The target is the broad specificity phosphatase PhoE from Pseudomonadota.

Target sequence: MSKIHLIRHGQSEFNAAYTGNGDVMIFDAPLTERGHTQAKATRHRVADLGIETVICSPLTRAIQTARHIFPSTAMHVHPETREHLAHSCDVGVPPAQLQATFPDMEFDHLPEVWWHQGPLNALGIPVEPWDVFDARIARLKAELHAWKGRPLAVVCHGHVIRGLTGITPDNCDIVELEA

Starting minibinder sequence: MAELTDEELERLDFSDPADLRLSAQAVNAVPPGKLSPRAARRYAQGNAPFLYIYLRTPERRESLRKAFIERFGEPAYEVFMAEFDRLLAERDAQ

A model of the two together, with the target as the first chain:
Amino acid sequence: MSKIHLIRHGQSEFNAAYTGNGDVMIFDAPLTERGHTQAKATRHRVADLGIETVICSPLTRAIQTARHIFPSTAMHVHPETREHLAHSCDVGVPPAQLQATFPDMEFDHLPEVWWHQGPLNALGIPVEPWDVFDARIARLKAELHAWKGRPLAVVCHGHVIRGLTGITPDNCDIVELEA
Amino acid sequence: MAELTDEELERLDFSDPADLRLSAQAVNAVPPGKLSPRAARRYAQGNAPFLYIYLRTPERRESLRKAFIERFGEPAYEVFMAEFDRLLAERDAQ
């Protein structure tokens, strides 16, 4: 019996600009106006699920989405729910900058660089190898199954949800993680 | 996408997300080893705010140097890093 709900963030500025022809260099991309609208509508879709615990990725688009869906719920910012680092939008910002943007949230538990720290490509992006990502998602899955405070919502990303469930979500899709 | 002229490069306003994207697209279109000194300098100017955290350590600098030279050539790397170091020194003095 699974009570873990995975939610992909709303449309981001990177999603809207990306054509598949190389990085568009929008670091830690925020939601578009459409993305904000999608997230606000999603609040109504989860209202009856009785969510007790909210986890969100520290990437800005996920935080913005989670705040729309769960405006009155304190949330745990969990760095392992971050996207597969492939492009500029998947590079985070230090917790001091997150604190300045979201002054009512807690980021003290994050290291200064909480995203993947590998070799840089020519554009300066520390692309995460797929085997490293897959190992991270395997550990995350075990951690989520052990997480107390059910039903649990996790606001995160496309490749994370696909890695956890085999399902490729659209923006603001809600996918149940099987126990 | 075609390379930007020198005049177009100098007109870029990196506070405008559209110009940052245009700069990145132009750099991505450059043939291997063909990034001009002016384009390399402007690329450093547009991306320095995002690279400061990485390029303070020798390991990350060497990683970028290797990848950058392979893609864009050594002369472009020298211009890029000279401009980045100038900007880092300016930031650290504030």

Every structure and every effect on binding described here comes from computation rather than experiment.

## Trial 1: p.Ala67Leu

Engineered into the starting design, our first reference, p.Ala67Leu greatly loosens predicted binding. Ala67, in binder helix 4, rests against target Asn121 and Ala122. The mutant cannot be placed reliably on the target, so its contacts are unknown. Leucine may simply be too large for a space that suits a methyl group.

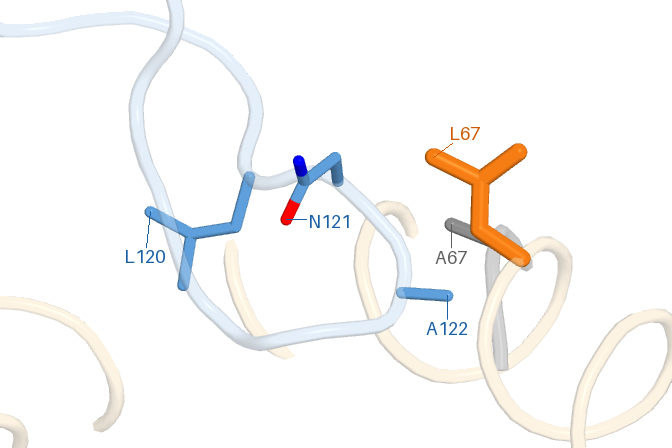
The p.Ala67Leu site, with the old side chain in gray, the new one in orange, and target Leu120, Asn121 and Ala122 in blue. These views use one predicted model apiece and draw its polar contacts as dashes; the discussion ignores those that don't recur across predictions.

## Trial 2: p.Arg60Ile

Summary for p.Arg60Ile: a predicted improvement. Arg60, in binder helix 4, lies against target Gln117 and Leu120. Isoleucine keeps only the Leu120 contact, but binder Leu64 now meets that leucine too, and binder Phe72 reaches target Ala122. A compact nonpolar side chain probably suits this loop better than a long, charged one. The mutant becomes the reference.

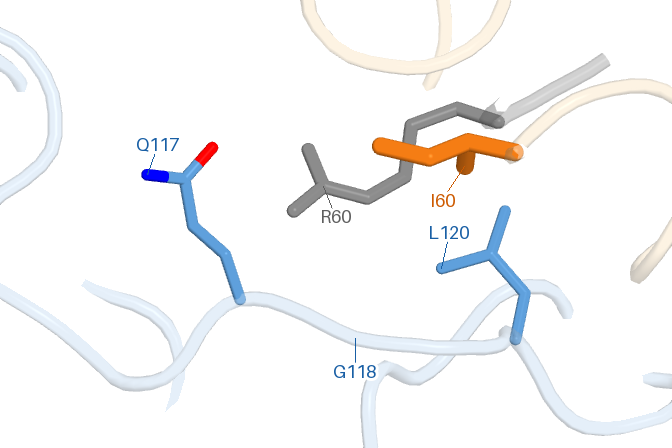
The p.Arg60Ile site with target Gln117, Gly118 and Leu120.

## Trial 3: p.Gly46Asn

Change: p.Gly46Asn. Predicted effect on the binder's hold: looser. Neither residue at this helix 3 position makes a lasting target contact. Elsewhere, binder Arg21 gains a contact with target Ala17, and binder Tyr43 with target Leu123. These gains do not explain the loss, and the reference stands.

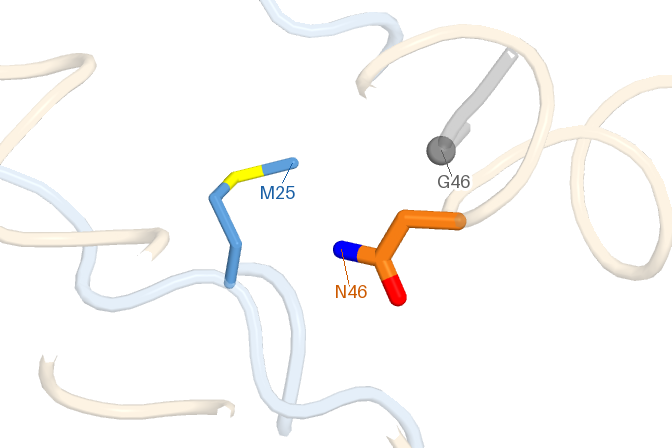
The p.Gly46Asn site with target Met25.

## Trial 4: p.Leu51Ile

Introduced into the reference, p.Leu51Ile tightens modelled binding. In binder helix 3, Leu51 touches target Gly124, whereas Ile51 meets the ring of target Phe27. Binder Tyr54 trades its hydrogen bond to target Trp115 for one to the Gly124 backbone. Binder Ile53 and Ile60 pick up target Pro94 and Gly118 respectively, while binder Ala24 leaves target Val24.

Leucine and isoleucine are isomers, so the benefit probably comes from shape: branching nearer the backbone may fit this site better. The mutation is carried forward.

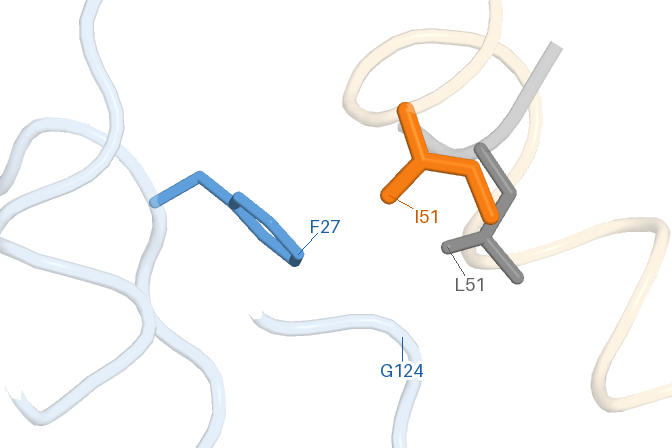
The p.Leu51Ile site with target Phe27 and Gly124.

## Trial 5: p.Ala48Pro

Summary for p.Ala48Pro: a large predicted setback. Ala48, in binder helix 3, has no stable partner on the target. Proline reaches target Phe27, but binder Phe50 loses that ring, and binder Ile53 loses target Pro94 and Trp115. Proline cannot donate a backbone hydrogen bond and may distort the helix that presents these residues. Alanine stays.

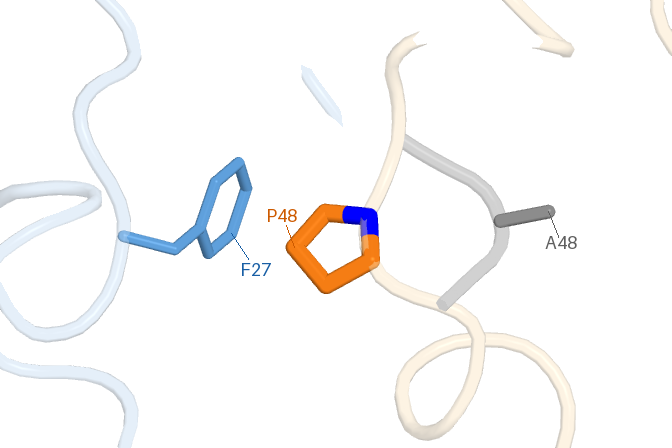
The p.Ala48Pro site with target Phe27, the old binder superimposed on the new pose.

## Trial 6: p.Pro49Phe

Change: p.Pro49Phe. Expected effect on the binder's hold: looser. Neither side chain at this helix 3 position consistently touches the target. Nevertheless, binder Ile53 loses target Pro94 and Trp115, binder Ile51 gains target Gly124, and the hydrogen bond from binder Tyr54 returns from Gly124 to Trp115. The existing proline may help set the local backbone geometry, and it is retained.

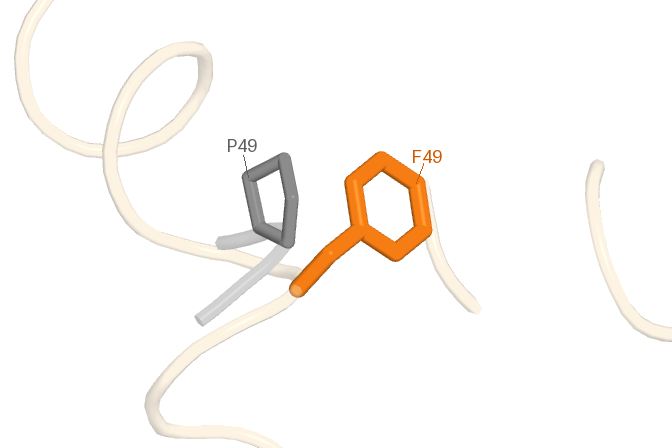
The p.Pro49Phe site, with no target residue near enough to be drawn.

## Trial 7: p.Gly46Asn, p.Asn47Tyr and p.Phe80Tyr

Engineered together into the reference, p.Gly46Asn, p.Asn47Tyr and p.Phe80Tyr tighten predicted binding. In binder helix 3, Asn47 only grazes target Met25 and Phe27, whereas Tyr47 settles against Met25. Binder positions 46 and 80, the latter in helix 5, lack lasting target contacts before and after. Binder Ala24 regains target Val24, and binder Val27 meets target Leu123, whose backbone loses a hydrogen bond from binder Tyr43.

Aromatic rings pair well with methionine, making Tyr47 a plausible contributor, but no variant isolates it. All three mutations enter the reference, including p.Gly46Asn, which is unfavorable alone in trial 3.

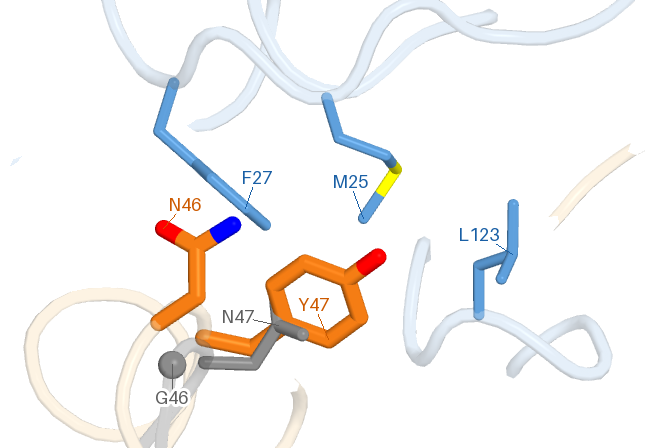
The p.Asn47Tyr and p.Gly46Asn sites with target Met25, Phe27 and Leu123.

## Trial 8: p.Phe50Gln

Summary for p.Phe50Gln: a computed setback. Both residues reach from binder helix 3 to target Phe27, but a polar amide is probably a poorer partner for that ring than another ring is. Binder Tyr54 loses its hydrogen bond to target Gly124, and binder Ile60 loses target Gly118. New contacts, including a hydrogen bond from binder Gln25 to target Thr19, do not compensate, so phenylalanine stays.

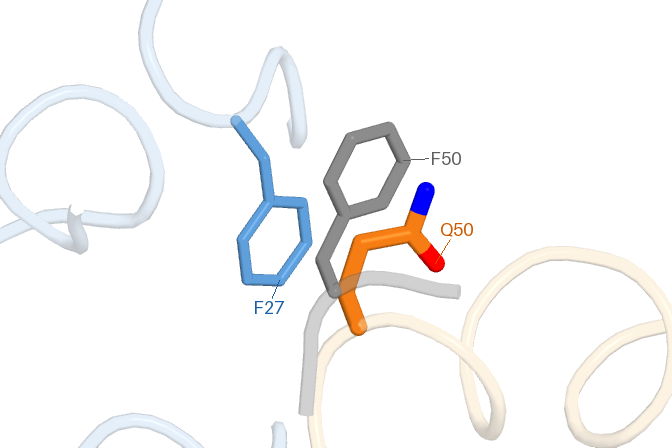
The p.Phe50Gln site with target Phe27.

## Trial 9: p.Arg21Glu, p.Ser23Leu and p.Pro49Phe

Changes: p.Arg21Glu, p.Ser23Leu and p.Pro49Phe. Predicted effect on the binder's hold: much looser. In binder helix 2, position 21 only brushes target Ala17 with either charge, and position 23 never forms a steady contact. Binder Phe49 just reaches target Gln97.

Elsewhere, binder Val27, Ile53 and Ile60 lose target Leu123, Trp115 and Gly118 respectively, although binder Tyr43 gains target Met25 and Leu123. Trial 6 makes p.Pro49Phe a suspect, but the effects cannot be separated here. None is kept.

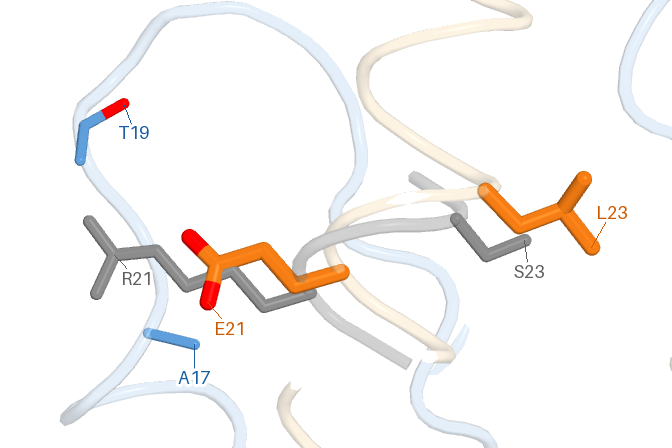
The p.Arg21Glu and p.Ser23Leu sites with target Ala17 and Thr19.

## Trial 10: p.Ile51Gly

Built into the reference, p.Ile51Gly sharply loosens modelled binding. Without a side chain, binder position 51 loses target Phe27. Binder Tyr47 also leaves target Met25, Ile60 leaves target Gly118, and Tyr54 loses its hydrogen bond to target Gly124.

Polar contacts appear instead: binder Arg21 forms a salt bridge with target Glu13, and binder Asn46 and Tyr47 form hydrogen bonds to the target backbone. They apparently cannot replace the nonpolar packing, and flexible glycine may also weaken helix 3. Isoleucine stays.

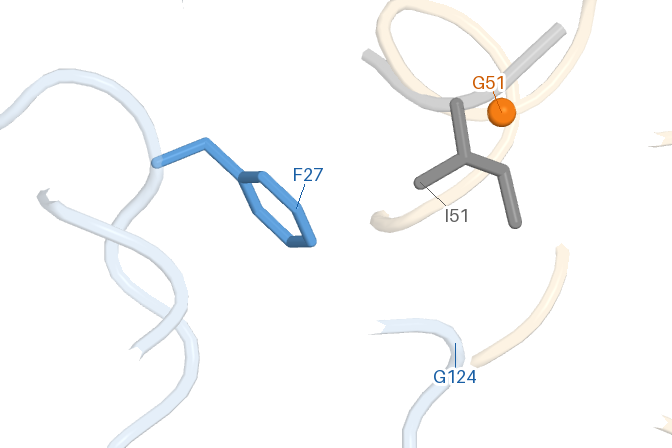
The p.Ile51Gly site with target Phe27 and Gly124.

## Trial 11: p.Ile60Thr

Summary for p.Ile60Thr: a predicted setback. Binder Ile60 covers target Gly118 and Leu120, while threonine reaches only Leu120. Binder Tyr54 also loses target Val91. Threonine branches as isoleucine does but is smaller and more polar, which suggests that nonpolar surface matters here. The reference is unchanged.

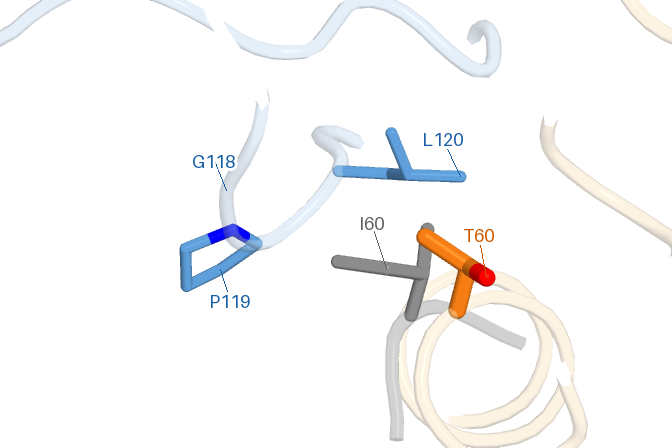
The p.Ile60Thr site with target Gly118, Pro119 and Leu120.

## Trial 12: p.Ala24Glu

Change: p.Ala24Glu. Computed effect on the binder's hold: far looser. Ala24, in binder helix 2, nestles against target Val24 and Met25. Glutamate keeps only the valine, and binder Asn28 loses its hydrogen bond to the backbone of target Asp23. A long, charged side chain probably fits poorly against this close, nonpolar patch, so alanine remains.

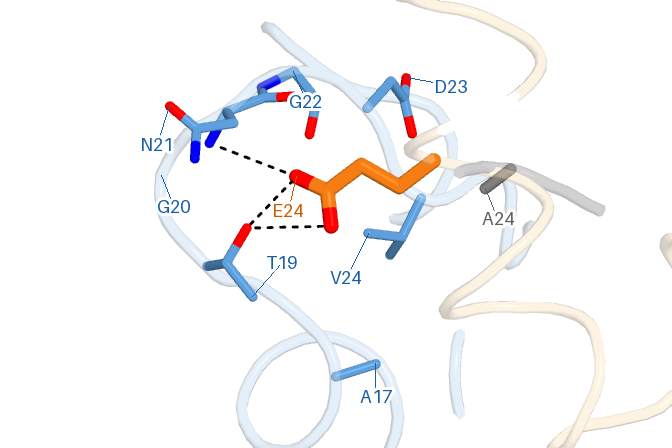
The p.Ala24Glu site with target Ala17 and Thr19 through Val24.

## Trial 13: p.Phe68Ile

Placed in the reference, p.Phe68Ile greatly loosens predicted binding. Either residue at this helix 4 position only skims target Ala122, so direct contact explains little. Over in helix 3, binder Ile53 loses target Trp115, while binder Tyr54 loses target Val91 and moves its hydrogen bond from target Gly124 to Trp115. The phenylalanine may support the binder's own packing, and it is kept.

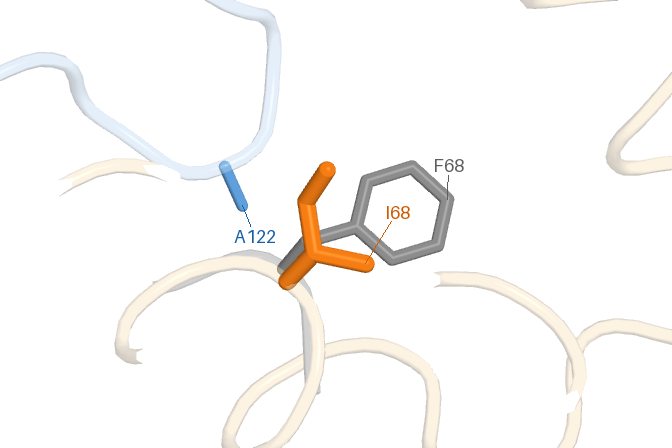
The p.Phe68Ile site with target Ala122.

## Trial 14: p.Ser63Thr

Summary for p.Ser63Thr: a change predicted to be about neutral. In binder helix 4, both residues lie against target Pro119 and form a hydrogen bond to the backbone of target Leu120. Threonine preserves the hydroxyl, and its extra methyl seems to be tolerated. The reference keeps serine.

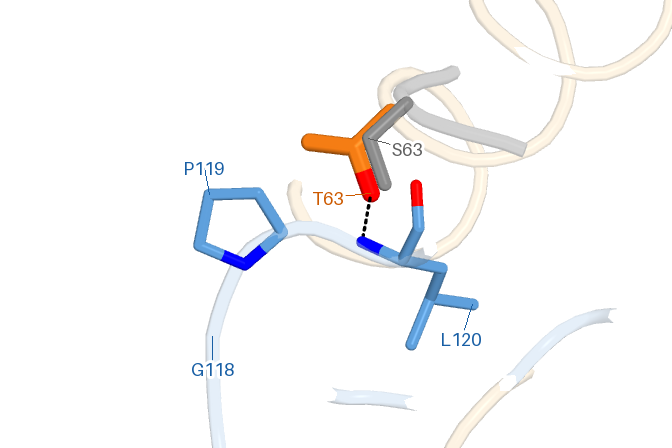
The p.Ser63Thr site with target Gly118, Pro119 and Leu120.

## Trial 15: p.Leu20Val, p.Ile51Gly and p.Ile60Gln

Changes: p.Leu20Val, p.Ile51Gly and p.Ile60Gln. Expected effect on the binder's hold: much looser. Shortening binder Leu20, in helix 2, removes its contact with target Ile26. Binder position 51 again loses target Phe27, and Gln60 loses target Gly118 and scarcely reaches Leu120.

Each mutation removes nonpolar surface. Since p.Ile51Gly is very costly alone, the other two cannot be judged from this result. All are discarded.

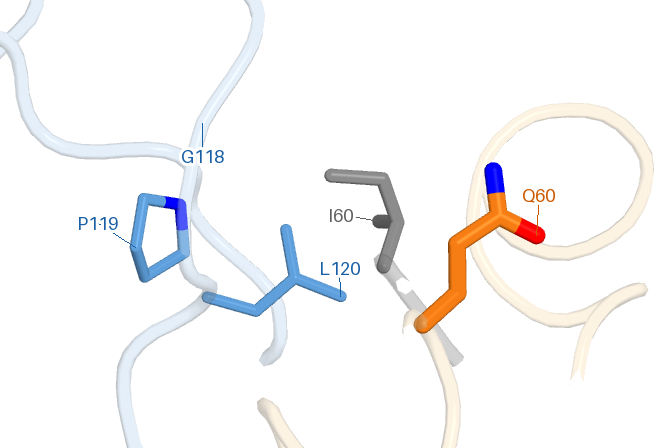
The p.Ile60Gln site with target Gly118, Pro119 and Leu120.

## Trial 16: p.Arg21Lys, p.Ala24Met and p.Ser63Leu

Combined in the reference, p.Arg21Lys, p.Ala24Met and p.Ser63Leu greatly loosen modelled binding. No trustworthy arrangement of the complex emerges, so we can reason only from the old contacts. Binder Arg21 hardly engages target Ala17, and lysine keeps its charge. Methionine may crowd target Val24 and Met25, and a leucine side chain cannot replace serine's hydrogen bond to target Leu120. No single cause is established, and the reference stands.

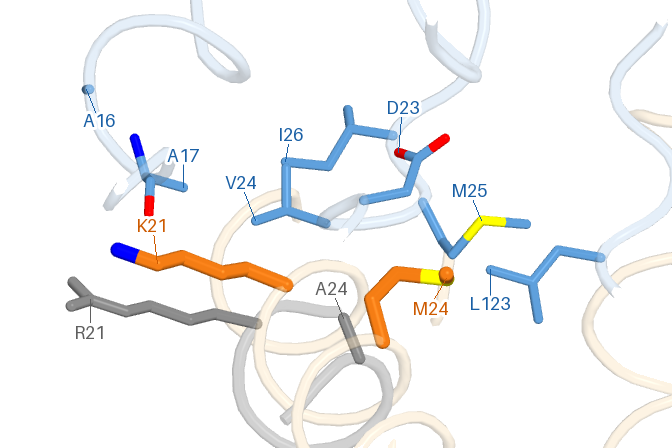
The p.Ala24Met and p.Arg21Lys sites, superimposed on the earlier design's pose, with target Ala16, Ala17, Asp23 through Ile26, and Leu123.

## Trial 17: p.Tyr54Met

Summary for p.Tyr54Met: a roughly neutral change in predicted binding. From binder helix 3, methionine keeps tyrosine's contacts with target Trp115, Leu120 and Pro126, but gives up Val91 and the hydrogen bond to Gly124. Binder Arg56 gains a salt bridge with target Glu112. The retained packing may be what matters most, or the salt bridge may offset the losses. Tyrosine stays.

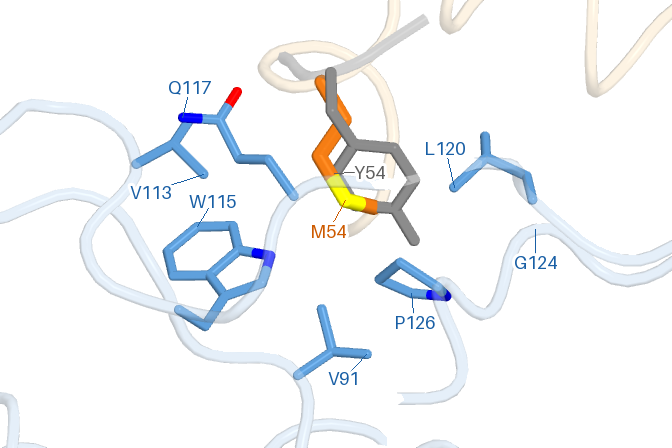
The p.Tyr54Met site with target Val91, Val113, Trp115, Gln117, Leu120, Gly124 and Pro126.

## The final design

The best design overall is the reference from trial 7. It carries p.Gly46Asn, p.Asn47Tyr, p.Leu51Ile, p.Arg60Ile and p.Phe80Tyr, and is predicted to bind far better than the start.

Final sequence: MAELTDEELERLDFSDPADLRLSAQAVNAVPPGKLSPRAARRYAQNYAPFIYIYLRTPEIRESLRKAFIERFGEPAYEVYMAEFDRLLAERDAQ

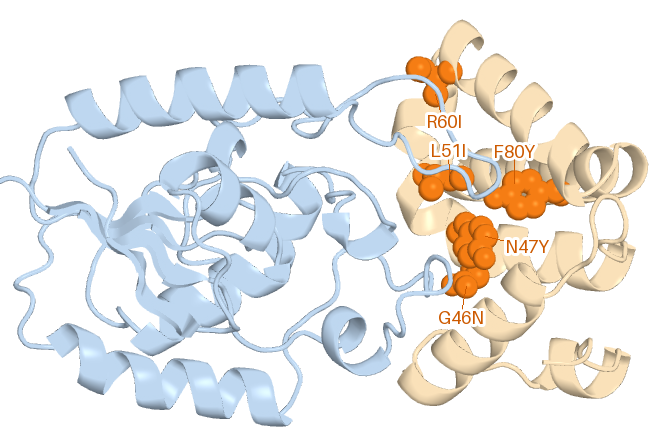
The whole final complex, with the target in pale blue, the binder in pale orange, and side chains that differ from the start as orange spheres.

## What this target wants from a binder

The predictions favor closely fitted, largely nonpolar side chains against the target's loops. On binder helix 3, they favor aromatic Phe50 and branched Ile51 against target Phe27. Binder position 54 accepts tyrosine or methionine against target Trp115, Leu120 and Pro126, with binder Ile53 packing alongside. Binder Tyr47 covers target Met25, though its separate value is untested.

On binder helix 4, they favor nonpolar isoleucine at position 60 against target Leu120, a small hydroxyl-bearing residue at 63 for that leucine's backbone, and alanine at 67. On helix 2, small Ala24 fits against target Val24 and Met25, while binder Asn28 bonds to the backbone of target Asp23.

The predictions argue against bulk at binder position 67, a long charged residue at 24, polar replacements at 50 and 60, glycine at 51 and proline at 48. They also favor keeping binder Pro49 and Phe68, which make little or no target contact but may hold the contacting residues in place.